A nanobody against a bacterial Archease domain-containing protein

The surface this nanobody covers on its target, a bacterial Archease domain-containing protein, centres on a helix that mixes aromatic and acidic side chains. A strand runs along each side of the helix, and one leads into a loop at the edge of the site.

Target sequence: MYEVFEHTADLGIRVRASSLNELFADAGRGLIAQLANLARVQPVSKRTITLQNESLEYLFFDWLTELLYAFEESRLLLCEFDVQVEQSGETFTLSAICRGEAADETRHELDHEVKAITYHDLLIEQADDGSWLAEVIVDI

Starting nanobody: EVQLVESGGGLVQPGRSLTLSCAASGFSVSKYYNGWYRQAPGKQRELVAAIFFEATAYADSVKGRFTISRDNAKNSIYLQMNSLRPEDTALYYCAAREFFSPNYYWGQGTQVTVSS

A model of the two together, with the target as the first chain:
Amino acid sequence: MYEVFEHTADLGIRVRASSLNELFADAGRGLIAQLANLARVQPVSKRTITLQNESLEYLFFDWLTELLYAFEESRLLLCEFDVQVEQSGETFTLSAICRGEAADETRHELDHEVKAITYHDLLIEQADDGSWLAEVIVDI
Amino acid sequence: EVQLVESGGGLVQPGRSLTLSCAASGFSVSKYYNGWYRQAPGKQRELVAAIFFEATAYADSVKGRFTISRDNAKNSIYLQMNSLRPEDTALYYCAAREFFSPNYYWGQGTQVTVSS
Repeated sequence: MYEVFEHTADLGIRVRASSLNELFADAGRGLIAQLANLARVQPVSKRTITLQNESLEYLFFDWLTELLYAFEESRLLLCEFDVQVEQSGETFTLSAICRGEAADETRHELDHEVKAITYHDLLIEQADDGSWLAEVIVDI
Repeated sequence: EVQLVESGGGLVQPGRSLTLSCAASGFSVSKYYNGWYRQAPGKQRELVAAIFFEATAYADSVKGRFTISRDNAKNSIYLQMNSLRPEDTALYYCAAREFFSPNYYWGQGTQVTVSS
């Protein structure tokens, strides 16, 4: 007899961009849009995020997890992202300057439906024309 | 100094269960991203399960069979592996990362071998 944990992903975020930098920035906006009315979030507080990983998919997962953590742990809604993604050898490095503000339930119209970022159907790939596509399922 | 020490690996028959343990020191597991990764011969290291604040994430290949958990009092991370398959054979690593930092800390790994 063994325990089984089941989580059903209810929501997908799909991102298309001309660069990895824009792809990661737009994915961040897509995630925060599931938590709050993004247009109501003011970019007044700065946070720096640095990440590295040998897998671009895991870097992307870690990126979204950091943004969710900022909200869940610190009640910080990050809404503006200046992202640089670089590859050196087999390592991808992300450096980002992020801006946002403390969450306000009324002004930001908070929605607490996102519980986690999942690996289910996680995709990040480059198309033939050099543009980027990413897809992620979030657990609500 | 951050240290992660895995234990609980071994040889098991398909369909059986194992529990892996990771004892952490030098940081509080409750404040870090923690994960289990595995690497089979000739393959890249892959995420198995992660736990961070109140959330968990699983690779599709293990979802429903494996469970990650954390014991803050013992400063330890666990991986319960049920219904083991030959393709779960790998070296299993415990990993940790402080939020907002790029650095992963890794244990030395514990071998899991699933065969008849």

Every verdict on binding here rests on predicted interfaces, so structures and outcomes alike are computed, not measured. Numbering is sequential along each chain and follows no antibody scheme.

At the start, the binder's Y33 in CDR1 and F52 and A57 in CDR2 gather around target F61, while binder F53 lies farther along the helix. CDR3 covers the target's acidic D62 and E66 and reaches the strand at T50 to Q52. From the framework, L47 meets target Y58 and Y119, and D60 meets target H120. Each mutant is made from, and compared with, the best design so far, which I call the baseline.

The first mutant is S101Q, in CDR3, and the predicted result is an improvement. The serine only grazes target T50 and L51, and the glutamine only grazes T50. Nearby, however, binder N103 gains a hydrogen bond to target Q52, so the benefit may come indirectly, from how the loop settles against the strand. S101Q is carried forward.

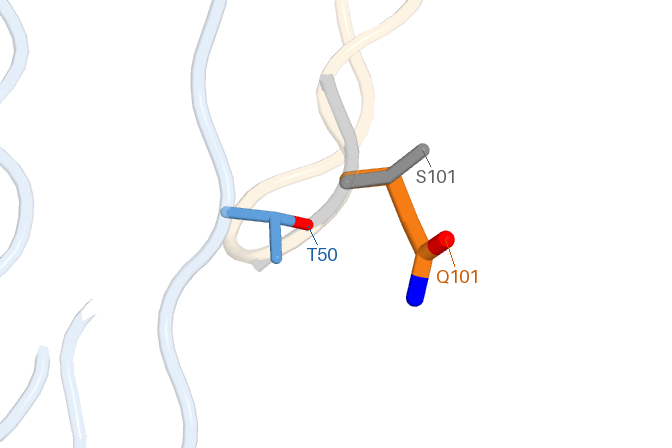
S101Q beside target T50, with the old side chain in gray, the new one in orange and the target in blue. Here and below, any dashes link polar atoms that lie close in one sampled model; some don't hold up in repeat predictions, and the text doesn't count them.

According to the prediction, F53L + Y104F binds far worse than the baseline. Binder F53 normally rests against target L68, Y69 and E72, and binder Y104 hydrogen-bonds to target D62. The mutant cannot be placed reliably on the target. Leucine offers less flat surface than the ring, and phenylalanine lacks tyrosine's hydroxyl, so either loss could be responsible.

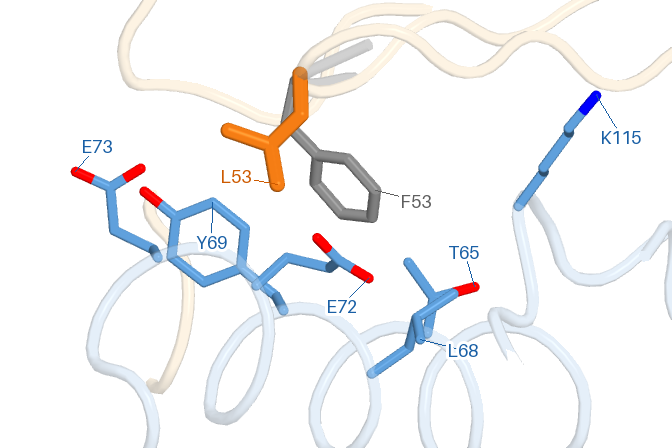
F53L with target L68, Y69, E72 and their neighbours.

If the binder takes A57V + F100K, its complex is expected to form far less readily. In the baseline, A57 fits against target F61 and Y119, while F100 lies on target I49, Y69 and A70 and hydrogen-bonds through its backbone to target E66. No convincing complex emerges for the mutant. Valine may crowd a tight spot, or lysine may bring charge onto a largely nonpolar patch.

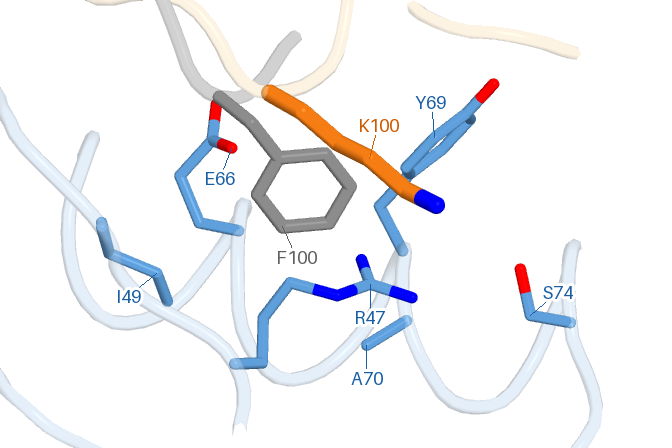
F100K overlaid on the baseline pose, near target I49, E66, Y69 and A70.

For F99D, the computed verdict is a large setback. The binder's phenylalanine lies across target E66 and Y69, and with aspartate there the nanobody has no dependable placement. This single replacement removes a ring from beside the tyrosine and puts a negative charge next to the glutamate, and both probably cost something.

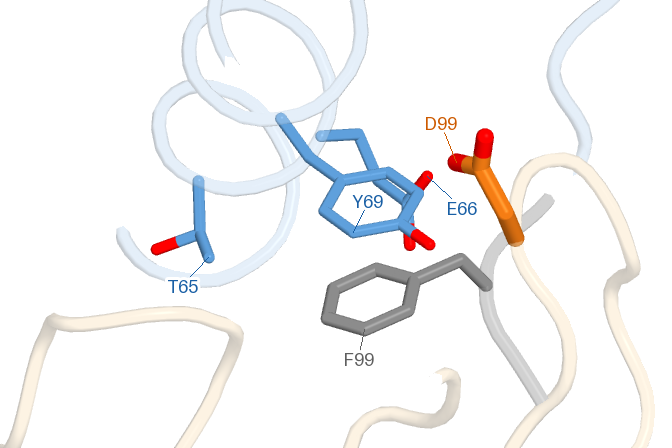
F99D with target T65, E66 and Y69.

The prediction has F99Y binding about as well as the baseline. Tyrosine covers target E66 and Y69 just as phenylalanine does. Taken with the aspartate result, this suggests that the ring is what counts and the hydroxyl adds little. The baseline keeps F99.

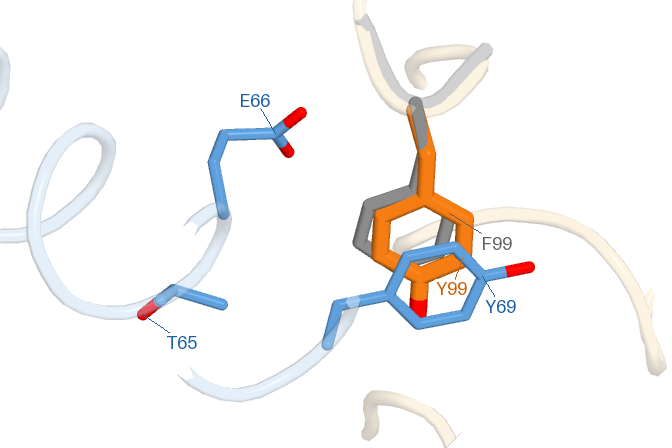
F99Y with target T65, E66 and Y69.

With R97K + P102Y, the complex is predicted to form far less readily. Binder R97 makes salt bridges to target D62 and E66, and binder P102 sits on the target strand at T50, L51 and Q52. The mutant's position is too uncertain to read contacts from. Lysine keeps the charge but not arginine's broad, forked head, while tyrosine adds bulk and releases proline's hold on the backbone. The two effects cannot be separated here.

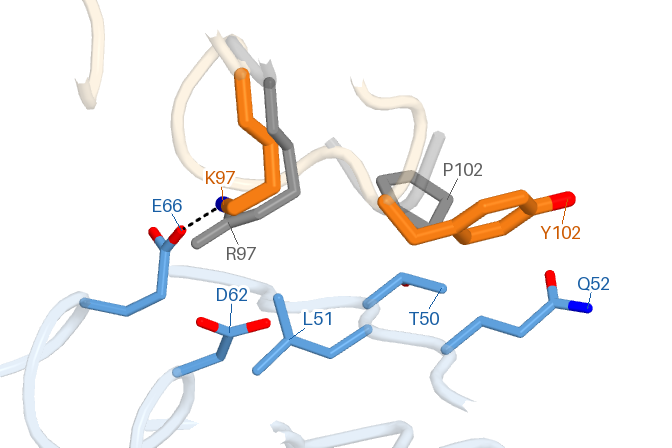
R97K + P102Y with target T50, L51, Q52, D62 and E66.

F100G + Y104W comes out as a large predicted improvement. Glycine gives up the ring's contacts with target I49, Y69 and A70 but keeps the backbone hydrogen bond to target E66. At binder position 104, a hydrogen bond to target D62 gives way to one from tryptophan to the backbone of target Q52, and binder N103 loses its own bond to that residue.

Perhaps glycine lets the loop relax while the indole fastens it to the strand, but neither replacement is tested alone, so the credit belongs to the pair. Both join S101Q in the baseline.

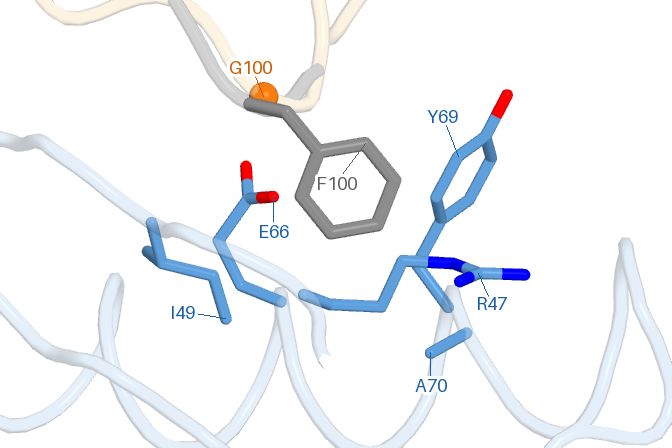
F100G with target R47, I49, E66, Y69 and A70.

By the prediction, F52G + F53T binds far worse than this new baseline. The two CDR2 rings cover a long stretch of the target, F52 on F61, T65 and A116, and F53 on L68, Y69 and E72. Without them, no credible binding arrangement appears. Glycine and threonine presumably leave too little nonpolar surface to bury against the helix.

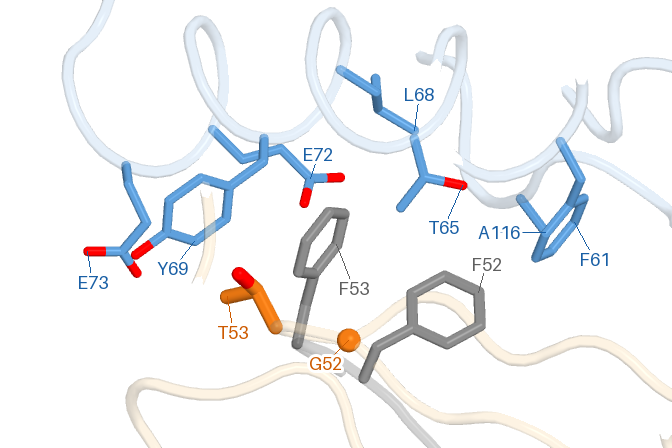
F52G + F53T with target F61, T65, L68, Y69, E72 and A116.

If the binder undergoes R97H, the modelled complex forms far less readily. In the current baseline the arginine makes a salt bridge with target E66, whereas the histidine mutant finds no settled position. Histidine is shorter and mostly uncharged at neutral pH, so it likely lacks both the reach and the charge to pair with the glutamate.

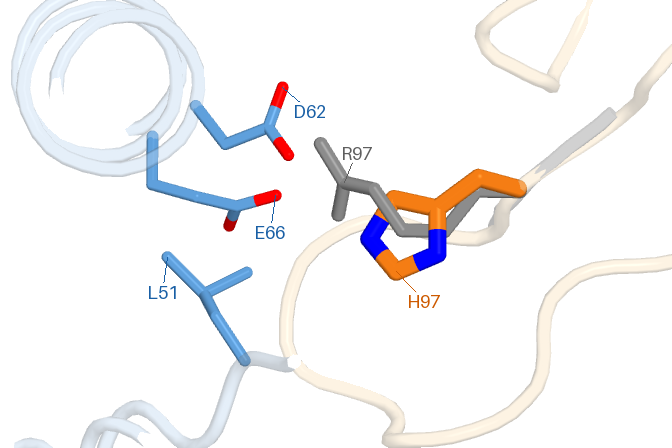
R97H overlaid on the baseline pose, near target L51, D62 and E66.

A55P, in CDR2, amounts to a large predicted setback. The alanine touches target A116, but the proline makes no consistent contact. The losses also spread: binder Y33 drops its hydrogen bond to target Y119, binder Y37 comes off target Y58, and binder F52 comes off target F61. Proline's restricted backbone may reshape CDR2 and shift this whole face of the nanobody.

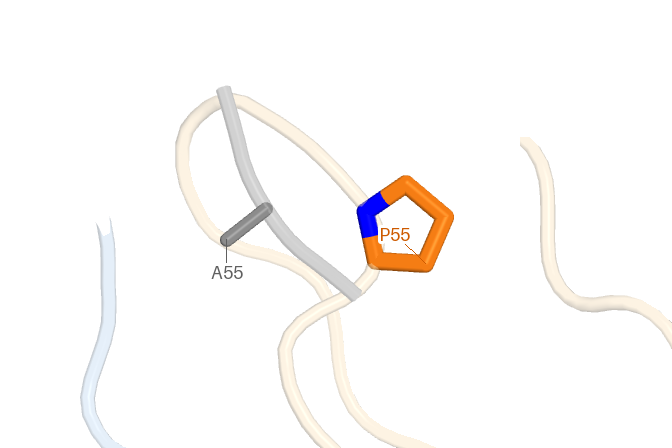
A55P with the two binders superimposed and no target residue drawn.

The F52G + G100K mutant is computed to bind far worse than the baseline. It removes the ring that meets target F61, T65 and A116, and puts a long, charged side chain on the residue whose backbone bonds to target E66. No trustworthy complex results. Each replacement has already appeared in another unfavorable pair, which casts suspicion on both without isolating either.

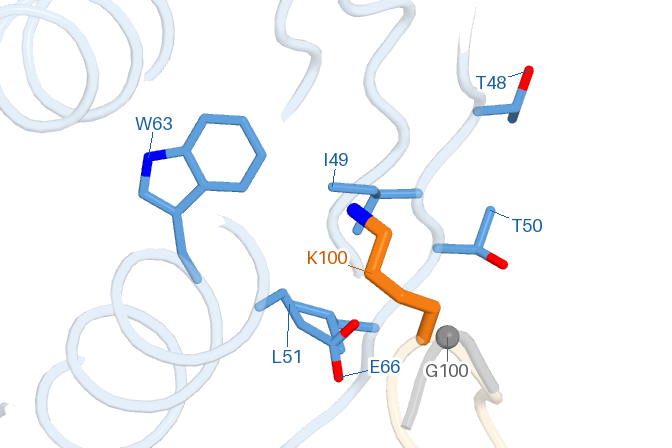
G100K overlaid on the baseline pose, near target I49, L51, W63 and E66.

With G100N alone, the complex is expected to form less readily. The backbone hydrogen bond to target E66 survives, and binder Y33 even gains a contact with target F61, so the contacts do not explain the decline. One possibility is that this loop prefers the backbone freedom of glycine.

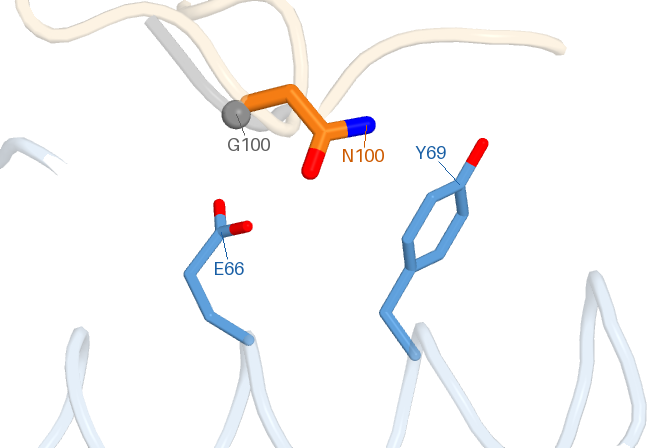
G100N with target E66 and Y69.

For Y33V + P102S, the prediction is a large setback. Binder Y33 hydrogen-bonds to target Y119 on one side of the site, and binder P102 rests on target T50 to Q52 on the other. The mutant has no well-defined docking position. Valine's side chain cannot make that bond, and serine is more polar and flexible than proline, so either flank may have loosened.

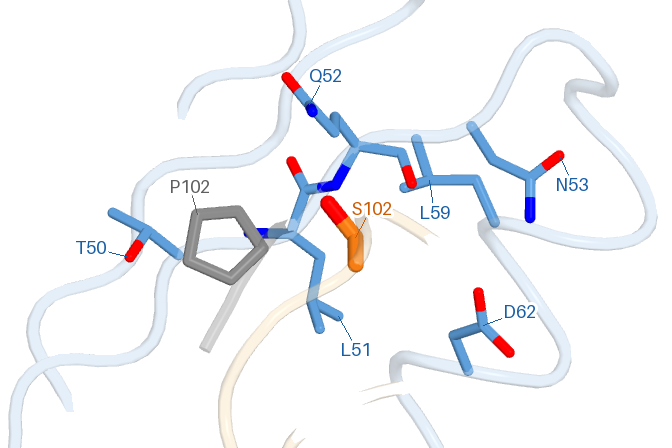
P102S overlaid on the baseline pose, near target T50, L51 and Q52.

According to the prediction, F99T + P102Q binds far worse than the baseline. CDR3 loses both the ring against target E66 and Y69 and the proline against the strand, and the model cannot place it with any assurance. The result fits a need for an aromatic residue at binder position 99, though the flexible, polar glutamine could also be to blame.

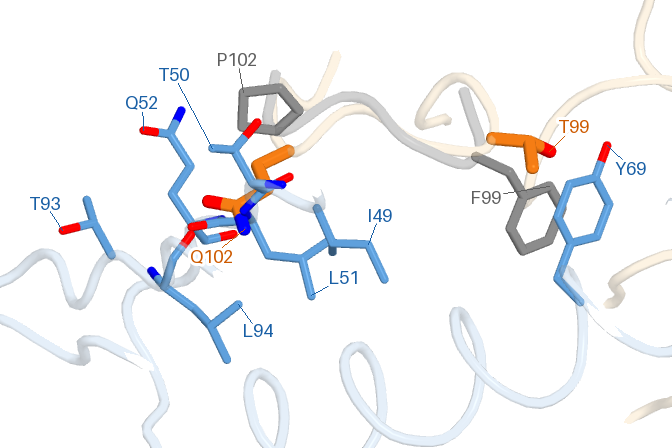
F99T + P102Q overlaid on the baseline pose, near target T50, L51, Q52 and Y69.

Given F53D + F99P, the binder is predicted to form its complex far less readily. Both original rings touch target Y69, and with both gone there is no reliable structure to inspect. Aspartate would face the like charge of target E72, and proline could bend CDR3 right beside its backbone bond to target E66.

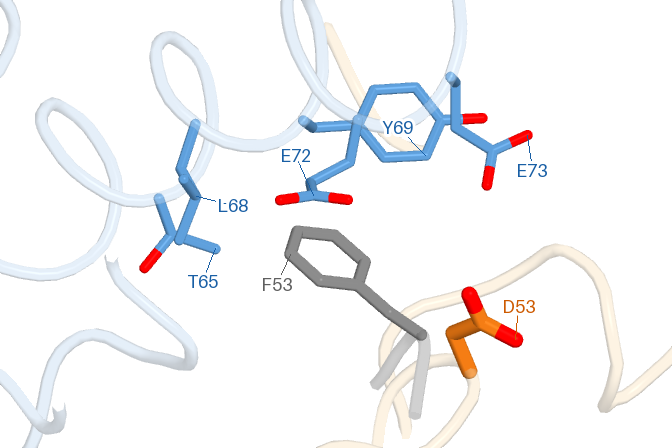
F53D overlaid on the baseline pose, near target L68, Y69, E72 and E73.

The computed outcome for F53D + Q101S is a large setback. Here the nanobody docks differently. Its residue 53 leaves target L68, Y69 and E72 for target K46 and T48, forming a salt bridge with the lysine. The restored serine has no stable contact, where glutamine brushed target T50 and L51. The acidic end of the helix may repel the aspartate, and a new salt bridge elsewhere does not appear to compensate.

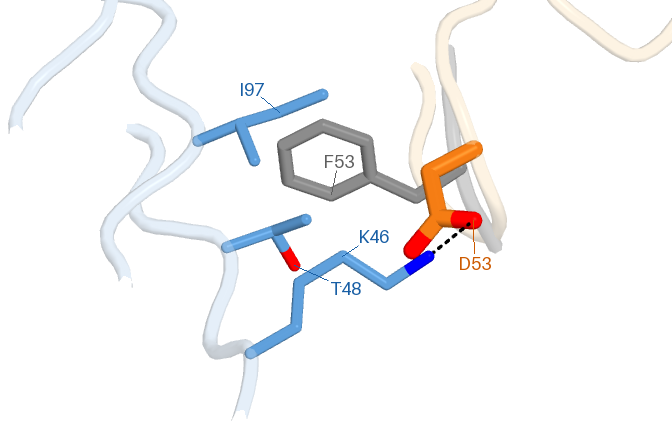
F53D with the binders superimposed, near target K46, T48 and I97.

The A57L mutant is predicted to bind far worse than the baseline. Alanine's methyl group sits against target Y119, and with leucine the nanobody has no convincing fit. Both side chains are nonpolar, so size is the likely problem. That would agree with the earlier mutant containing A57V, although it carried a second replacement.

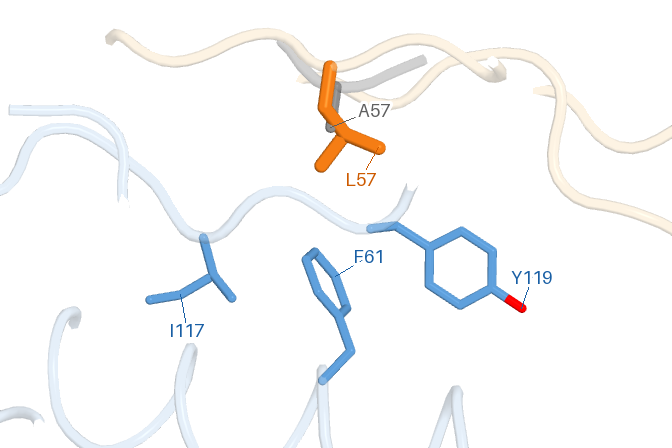
A57L with target F61, I117 and Y119.

The best design overall is S101Q + F100G + Y104W, with all its replacements in CDR3. It is predicted to bind far better than the start, and its modelled interface carries moderate confidence.

Final sequence: EVQLVESGGGLVQPGRSLTLSCAASGFSVSKYYNGWYRQAPGKQRELVAAIFFEATAYADSVKGRFTISRDNAKNSIYLQMNSLRPEDTALYYCAAREFGQPNWYWGQGTQVTVSS

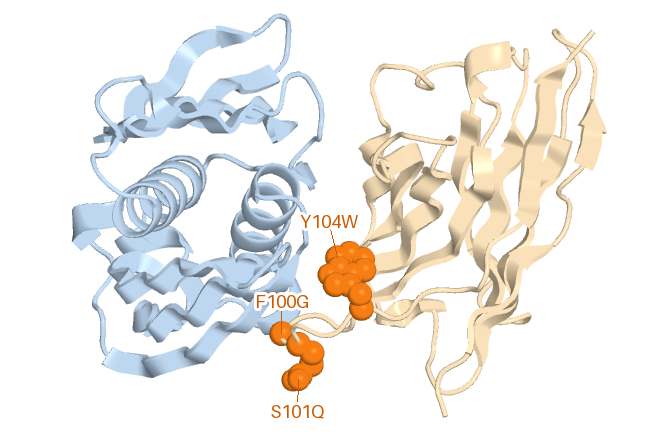
The whole final complex, with the target in pale blue, the binder in pale orange and the side chains that differ from the start as orange spheres.

What the predictions favor on this target is aromatic cover for the helix and a positive charge for its acidic patch. That means phenylalanines at binder positions 52 and 53, though these are changed only in double mutants, phenylalanine or tyrosine at 99, and arginine at 97 to pair with target E66. They also favor glycine at 100 together with tryptophan at 104, and glutamine at 101 beside the retained P102 on the target strand. On the opposite flank, small alanines at 55 and 57 fit against target A116 and Y119, while binder Y33, Y37, L47 and D60 complete the interface around target Y58, Y119 and H120.

The predictions argue against acidic side chains in place of the binder's rings near target E66 and E72, and against histidine at 97, proline at 55, extra bulk at 57 and asparagine in place of the glycine at 100.